# Minibinder variants against ribonuclease H

Target, ribonuclease H: MSRLEVFTDGAFSSSRDTGGVGVVFVIDGEKAYEFSKMIPNTTNNKCELLAVIYALNAVSRKIESLTIYSDSQYVIGCATKGWKRKKNVELWNLYDKVLNKAKQFCPNIDFCWVKGHTSSSDFFSQMNNLADKLAVEASQEYETKKE

Starting binder: MKEEIIKLEEKIADIIEKKLGKRPTIDVNLIAENGGEKVDLVFVSVTFERSSEPLFSFPLLSRNPDELLADLREGKFDKEFKSGLKMVDIMYPR

Modelled complex:
Amino acid sequence: MSRLEVFTDGAFSSSRDTGGVGVVFVIDGEKAYEFSKMIPNTTNNKCELLAVIYALNAVSRKIESLTIYSDSQYVIGCATKGWKRKKNVELWNLYDKVLNKAKQFCPNIDFCWVKGHTSSSDFFSQMNNLADKLAVEASQEYETKKE
Amino acid sequence: MKEEIIKLEEKIADIIEKKLGKRPTIDVNLIAENGGEKVDLVFVSVTFERSSEPLFSFPLLSRNPDELLADLREGKFDKEFKSGLKMVDIMYPR
């Protein structure tokens, strides 16, 4: 069974009113896949949560372990520290749904807060920085100019 | 589950099956944050059934069901499908 590590990040551009989701999948210690998506009409916290939902939703079969990394105090606090989920209630309901599904396949799911924007060159820092880069670049993608 | 959601799930599955030759299990989630007014996010989980092992689920994101269906028919999610199948090959090498 595989050991899955997923590095997640969200970004938001207030000048464009668009966000981005960045997700990097590491399987058995090797980078396997990366994903990014521009999210229109959103917030930074919503994008951070969507990135984690994406990671959880991917689990649909037996795996040994899942670790999800996020630099979002909002997501980590609300997911693991009992912080009240006053905003994005329906998105948190989706989070609960995909978490419960993932638990059917992986009893050991860990959420780890990570410091963003490190200058370290190790593999862990490279994957965190890649997730950030993916999210930031996605948030800067253009739709056709409205006027 | 509402009949409207079930019909949408079957329509999505039909389109994907026609494109890929395999029928997935589809789970549609409609998100409407402003007190249940207008849907502002559609999150679709696409799970293919296996030859012997379950596959990874592939999320599709859109603003509303009509946009999702149009994008799906136009092939705008084809990269997501290919990427998801690649993840399976990495996790289950031959």

All structures and binding effects described here are computed predictions, not measurements.

## 1. D40W/F56S/P59K

The predicted effect of D40W/F56S/P59K is much weaker binding. In the starting binder, Asp40 grazes target Lys46, while Phe56 and Pro59 pack against target Ala58 and Tyr54, respectively. The variant has no reliably modelled pose. Replacing both packing residues with polar ones may be costly, but no single mutation can be blamed.

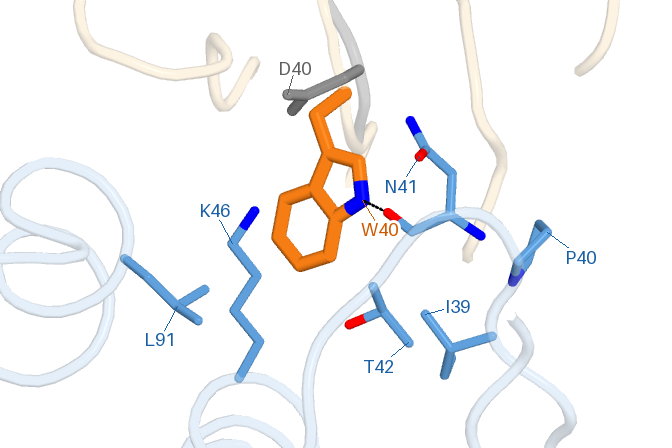
D40W near target Ile39, Pro40 and Lys46, with the old side chain gray, the new one orange and target residues blue. Each close-up shows one of several predicted models, with close polar atoms joined by dashes; the text follows the consensus of the predictions, so the two can differ.

## 2. E33N

The E33N variant is predicted to associate with the target about as readily as the parent sequence, which is retained. Binder Glu33, in a loop, lies against target Asn88 and Glu90 and hydrogen-bonds to the backbone of Val89, Glu90 and Leu91. The shorter, neutral Asn keeps no lasting contact, so these interactions appear dispensable.

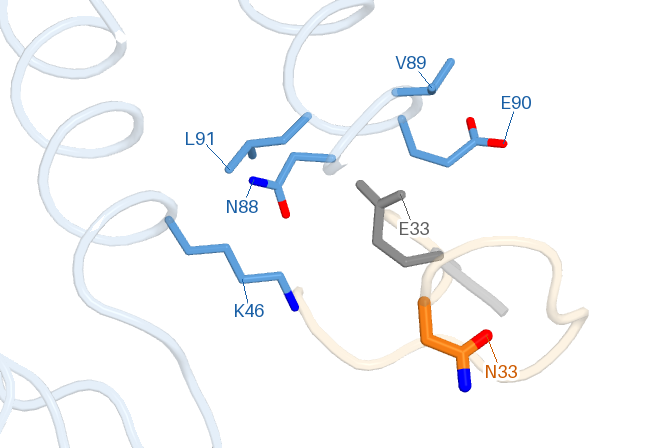
E33N with target Asn88, Val89, Glu90 and Leu91.

## 3. D40Y/L41Y/Y92H

Given D40Y/L41Y/Y92H, the variant is expected to roughly equal the parent sequence in binding, and it is not kept. In binder strand 2, Tyr40 only brushes target Lys46, as Asp did. Tyr41 trades packing on target Leu50 for packing on Ile39 and hydrogen bonds to Thr42 and the Pro40 and Asn41 backbone. Binder His92 largely loses contact with target Arg61. Gains and losses may cancel.

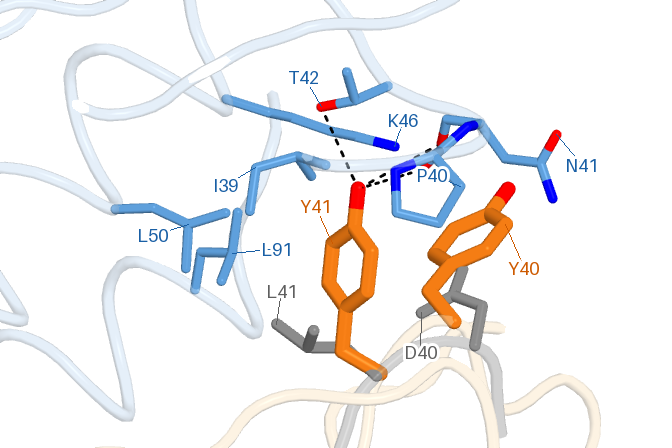
L41Y and D40Y with target Ile39, Pro40, Asn41, Thr42, Lys46 and Leu50.

## 4. F43Y/S45Y

F43Y/S45Y is predicted to weaken binding sharply. Binder Phe43 rests on Ile53, Asn57 and Leu94 of the target's helices, and Tyr43 keeps only Ile53 and Leu94. Binder Tyr45 preserves the serine's hydrogen bond to target Asn57 and also reaches Lys101. However, binder Ile31 and Glu33 lose contacts with target Leu94 and Glu90, respectively, suggesting that the added bulk disturbs the fit.

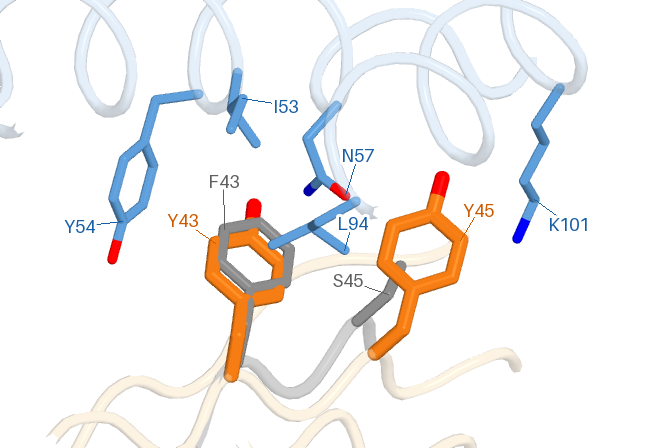
F43Y and S45Y with target Ile53, Asn57, Leu94 and Lys101.

## 5. S83G

With S83G, the binder is predicted to hold the target more firmly, and this variant becomes the parent sequence. Ser83, in binder helix 3, packs against target Tyr33, which Gly83 hardly touches. Removing the side chain may let the helix settle more comfortably over the aromatic ring, although no new contact accounts for the gain.

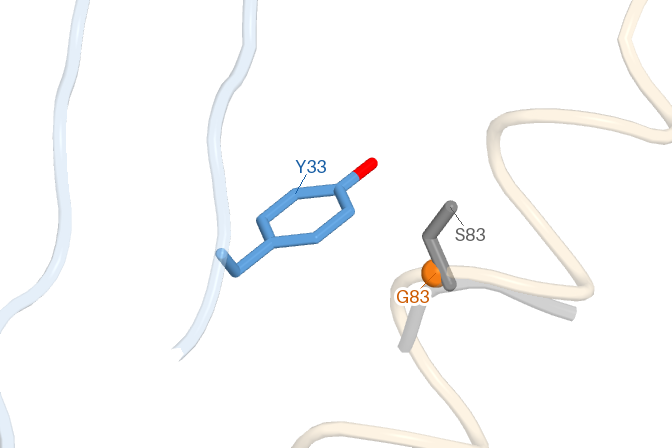
S83G beside target Tyr33.

## 6. D40Y/F56L

Set against the parent sequence, D40Y/F56L shows far inferior predicted binding. Binder Asp40 forms a salt bridge with target Lys46 in the current parent, and binder Phe56 covers target Ala58. Neither replacement keeps a stable contact, and the pose shifts. D40Y was tolerated in variant 3, which casts suspicion on F56L, though the accompanying mutations differ.

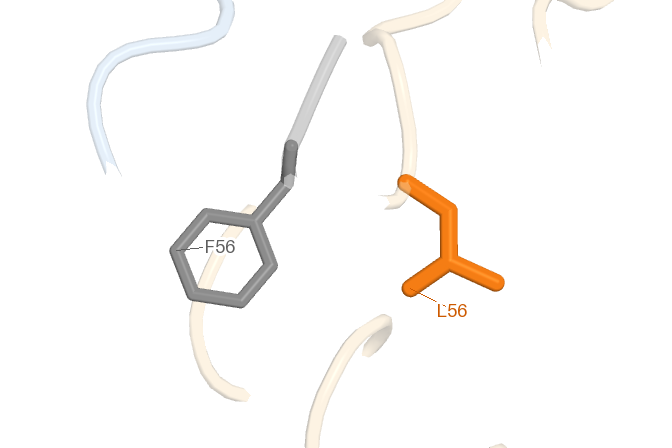
F56L, with the old binder laid onto the new pose and no target residue close enough to draw.

## 7. N29L/Y92Q

The expected effect of N29L/Y92Q is that binding gets weaker. Leu29, in binder strand 1, packs on target Leu94 and Lys97 but cannot make the asparagine's hydrogen bond to the lysine. Binder Asp27 also loses its salt bridge to that lysine, and binder Gln92 gives up the tyrosine's contact with target Arg61. Nonpolar packing may be a poor substitute for polar partners at target Lys97.

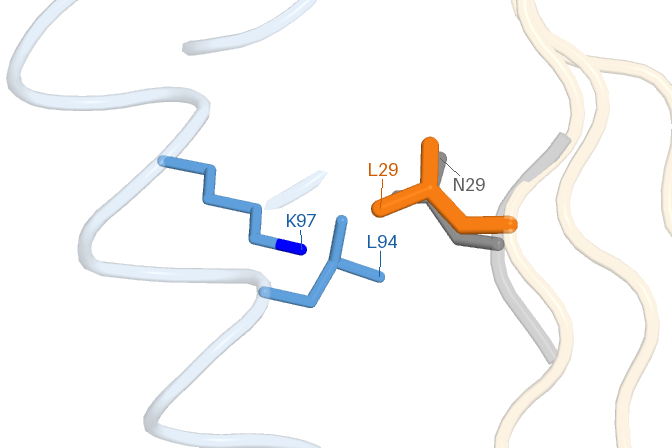
N29L with target Leu94 and Lys97.

## 8. D27P/P54K/F77H

The D27P/P54K/F77H variant is predicted to associate far less readily than the parent sequence. Binder Pro27 removes the salt bridge to target Lys97 and, lacking a backbone NH, may disrupt strand 1. Binder Lys54 still touches target Ser60, and binder His77 is as marginal to target Lys37 as Phe was. D27P is a plausible cause, but it is not tested alone.

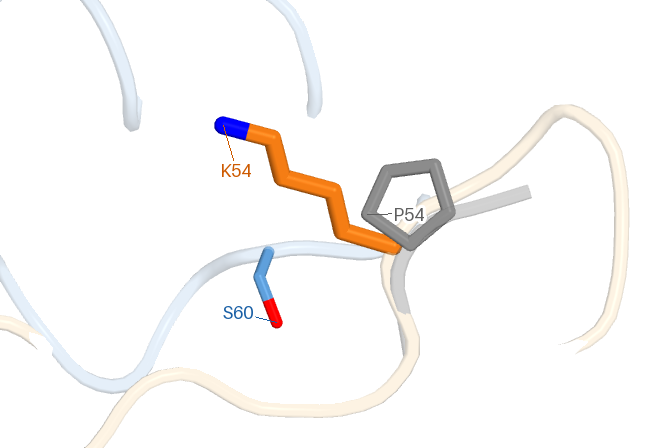
P54K beside target Ser60.

## 9. L41M/P59G

Given L41M/P59G, the variant is expected to surpass the parent sequence in binding, and both mutations are carried forward. Binder Met41 keeps the leucine's contact with target Leu50. Gly59, in binder strand 3, only skims target Tyr54, where proline packed. Binder Phe43 now reaches that tyrosine, while binder Leu61 gains target Leu50 and a backbone hydrogen bond to Lys37. Removing the proline ring may make room for this arrangement, though Met41 could also contribute.

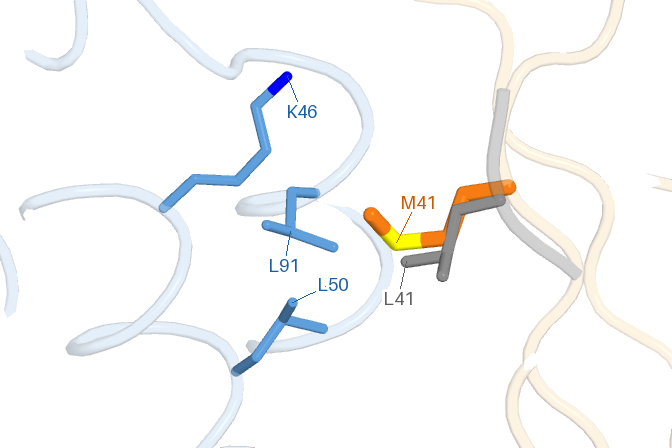
L41M with target Lys46, Leu50 and Leu91.

## 10. F43Y

F43Y is predicted to leave binding essentially as it is, so the parent sequence stays. Binder Tyr43 preserves the ring's packing on target Ile53, Tyr54, Asn57 and Leu94 and adds a hydrogen bond to Asn57. That bond may only repay the cost of taking the hydroxyl out of water. This tolerance hints that S45Y, or the combination, caused the drop in variant 4.

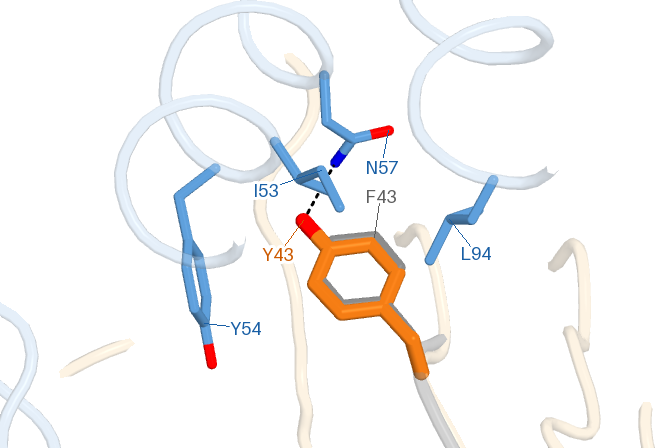
F43Y with target Ile53, Tyr54, Asn57 and Leu94.

## 11. I31Y/P54Q/I90W

With I31Y/P54Q/I90W, the binder is predicted to hold the target much less firmly. Binder Tyr31 keeps target Glu90 and adds Leu94, and binder Gln54 remains peripheral to target Arg61. Binder Trp90 covers target Ile27 and Ala32, as Ile did. The larger rings may strain the fit, but these contacts do not explain so large a loss.

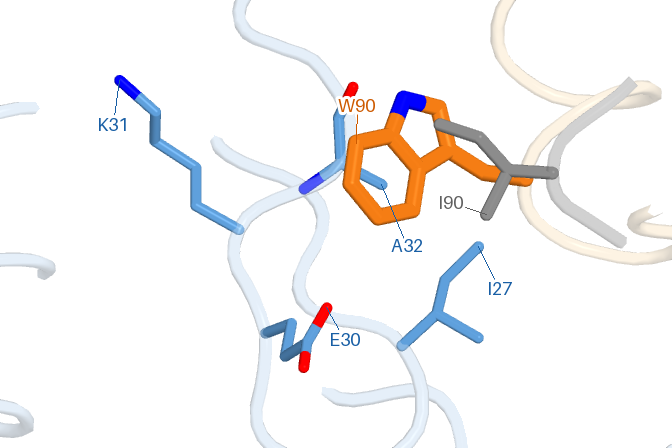
I90W with target Ile27, Glu30, Lys31 and Ala32.

## 12. G59P/E80D/G83S

Compared with the parent sequence, G59P/E80D/G83S has inferior predicted binding. The two reversions restore packing of binder Pro59 on target Tyr54 and binder Ser83 on target Tyr33, while the shorter binder Asp80 no longer reaches target Phe35. Binder Ser57 also loses its backbone hydrogen bond to target Ala58. The result fits a preference for both glycines, although E80D may share the blame.

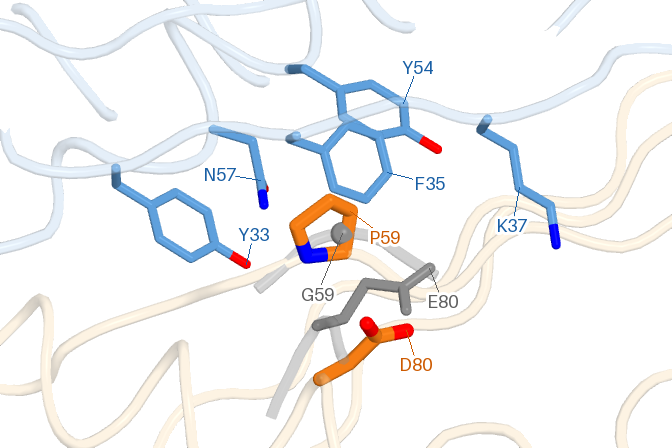
G59P and E80D with target Tyr33, Phe35, Lys37 and Tyr54.

## 13. L55M/L61I

The predicted effect of L55M/L61I is stronger binding, and the variant becomes the parent sequence. Both positions lie in binder strand 3. Met55 packs against target Arg61, which Leu scarcely reached. Ile61 keeps the contact with target Leu50 and the backbone hydrogen bond to Lys37, and adds Phe35. Flexible methionine can lie along an arginine's aliphatic stem and β-branched isoleucine suits a strand, so either mutation could help.

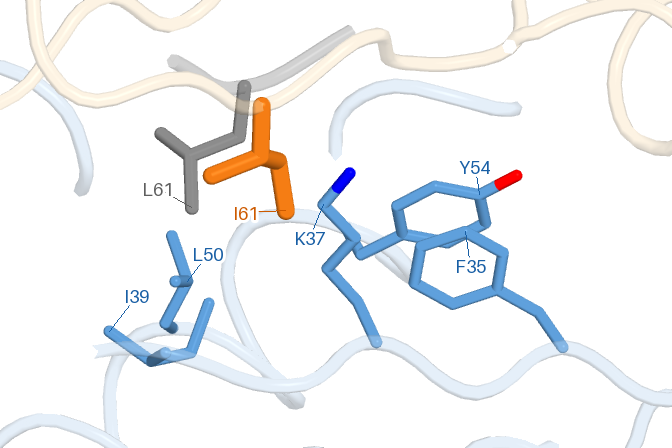
L61I with target Phe35, Lys37, Ile39 and Leu50.

## 14. I31L/M87Q

The I31L/M87Q variant is predicted to associate less readily than the parent sequence. Binder Leu31 retains target Glu90 and Leu94 and adds Leu91. Met87, in binder helix 3, spans target Phe25, Ile27, Ala32 and Tyr33, whereas Gln87 touches only Tyr33. A polar amide probably suits this hydrophobic strand surface poorly, making M87Q the likelier cause.

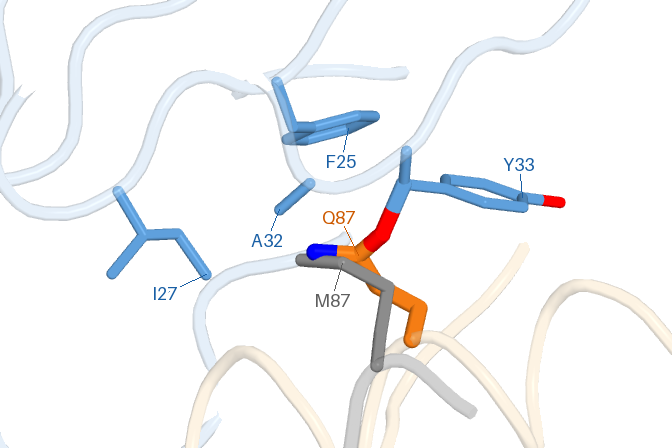
M87Q with target Phe25, Ile27, Ala32 and Tyr33.

## 15. N29Q/F56G

Given N29Q/F56G, the variant is expected to fall short of the parent sequence in binding. Binder Gln29 stays on target Leu94 but misses the hydrogen bond to Lys97, perhaps because it is longer than Asn. Binder Gly56 gains a backbone hydrogen bond to target Ser60 but leaves Phe25 and Ala58 without the phenyl ring. Binder Ser57 also loses its backbone pairing with target Ala58.

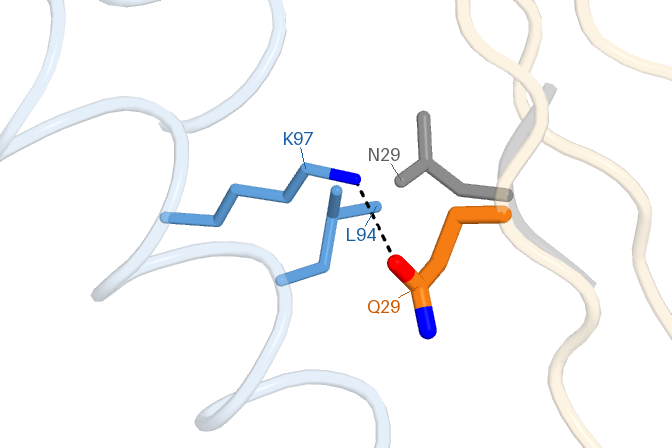
N29Q with target Leu94 and Lys97.

## 16. G59P/I61T

G59P/I61T is predicted to weaken binding. Binder Pro59 packs on target Phe35 and Tyr54. Binder Thr61 keeps the backbone hydrogen bond to target Lys37 but exchanges hydrophobic contacts with Phe35 and Leu50 for packing and a hydrogen bond with Tyr54. Either the returning proline or the smaller, more polar threonine could be responsible.

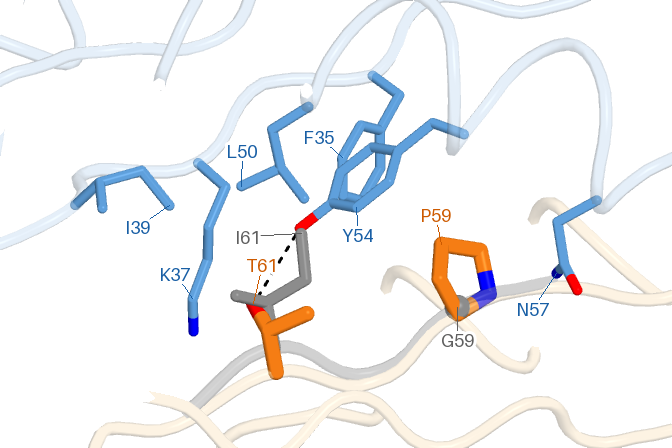
I61T and G59P with target Phe35, Lys37, Leu50 and Tyr54.

## 17. S45A/F56Y

With S45A/F56Y, the binder is predicted to hold the target less firmly. Binder Ala45 lacks the hydroxyl that bonded to target Asn57. Binder Tyr56 makes a backbone hydrogen bond to target Ser60 but loses the packing on Phe25 and Ala58, and binder Ser57 again unpairs from target Ala58. This site may be too snug or nonpolar for the added hydroxyl, though the two effects cannot be separated.

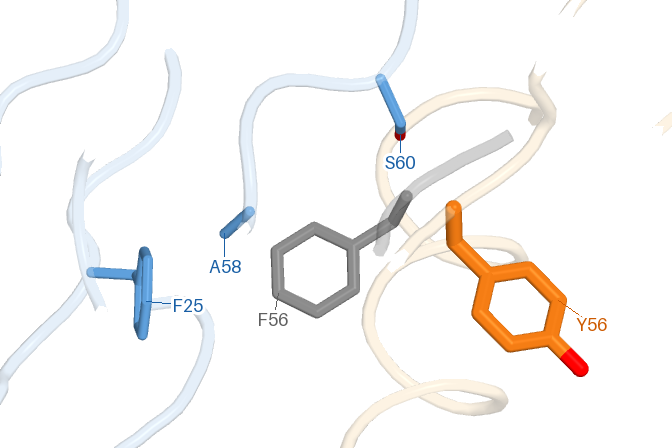
F56Y with target Phe25, Ala58 and Ser60.

## 18. F48L/E49K/A70S

Set against the parent sequence, F48L/E49K/A70S shows superior predicted binding, and all three mutations are kept. Binder positions 48 and 49 in strand 2 and position 70 in helix 2 make no persistent target contact before or after. Elsewhere, binder Pro54 and Phe56 gain backbone hydrogen bonds to target Arg61 and Ser60, respectively, while binder Ile61 loses its bond to target Lys37. The benefit is presumably indirect, perhaps through the binder's fold or charge.

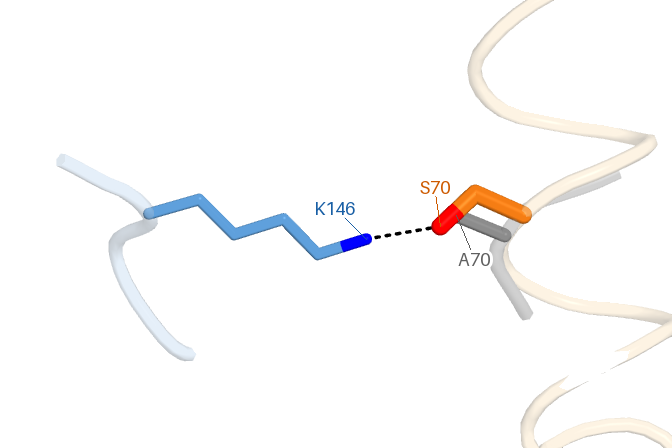
A70S with target Lys146.

## Best design

Variant 18 is the best overall, with a confidently modelled interface and far better predicted binding than the starting binder. It carries L41M/F48L/E49K/L55M/P59G/L61I/A70S/S83G.

Final sequence: MKEEIIKLEEKIADIIEKKLGKRPTIDVNLIAENGGEKVDMVFVSVTLKRSSEPMFSFGLISRNPDELLSDLREGKFDKEFKGGLKMVDIMYPR

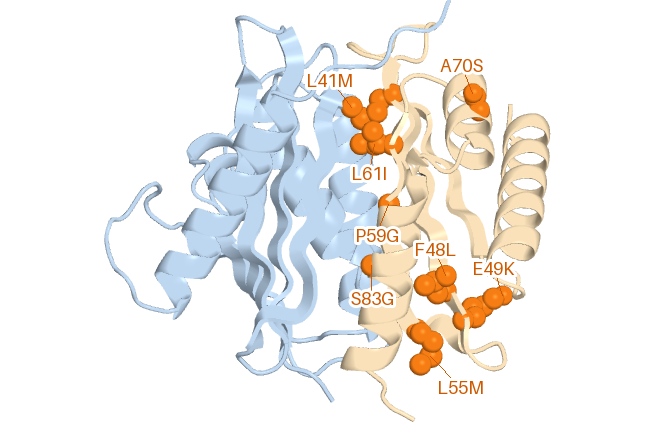
The final complex, with the target pale blue, the binder pale orange and side chains that differ from the start as orange spheres.

## What the predictions favor

The predictions favor hydrophobic coverage of two target surfaces. On the helices, binder Met41 and Ile61 cover target Leu50, binder Ile31 meets target Leu94, and Phe or Tyr at binder position 43 spans target Ile53, Tyr54, Asn57 and Leu94. On the strands, binder Phe56, Met87 and Ile90 together cover target Phe25, Ile27, Ala32 and Tyr33. Every variant that replaces Phe56 fares worse, although each carries other mutations too.

Short polar side chains suit the surrounding sites: binder Asp27 and Asn29 for target Lys97, binder Ser45 for target Asn57, and binder Ser57 for target Ser60 and Lys101, with its backbone paired to Ala58. Binder Met55 and Tyr92 supply packing against target Arg61. Near target Tyr33 and Tyr54, less bulk appears preferable, with glycine favored at binder position 83 and, less certainly, 59.

Changes to avoid, judging from combined mutations, are polar residues at binder positions 61 and 87, proline at 27 or 59, and large aromatics at 45 or 90. An extra contact or hydrogen bond is not enough by itself to improve predicted binding.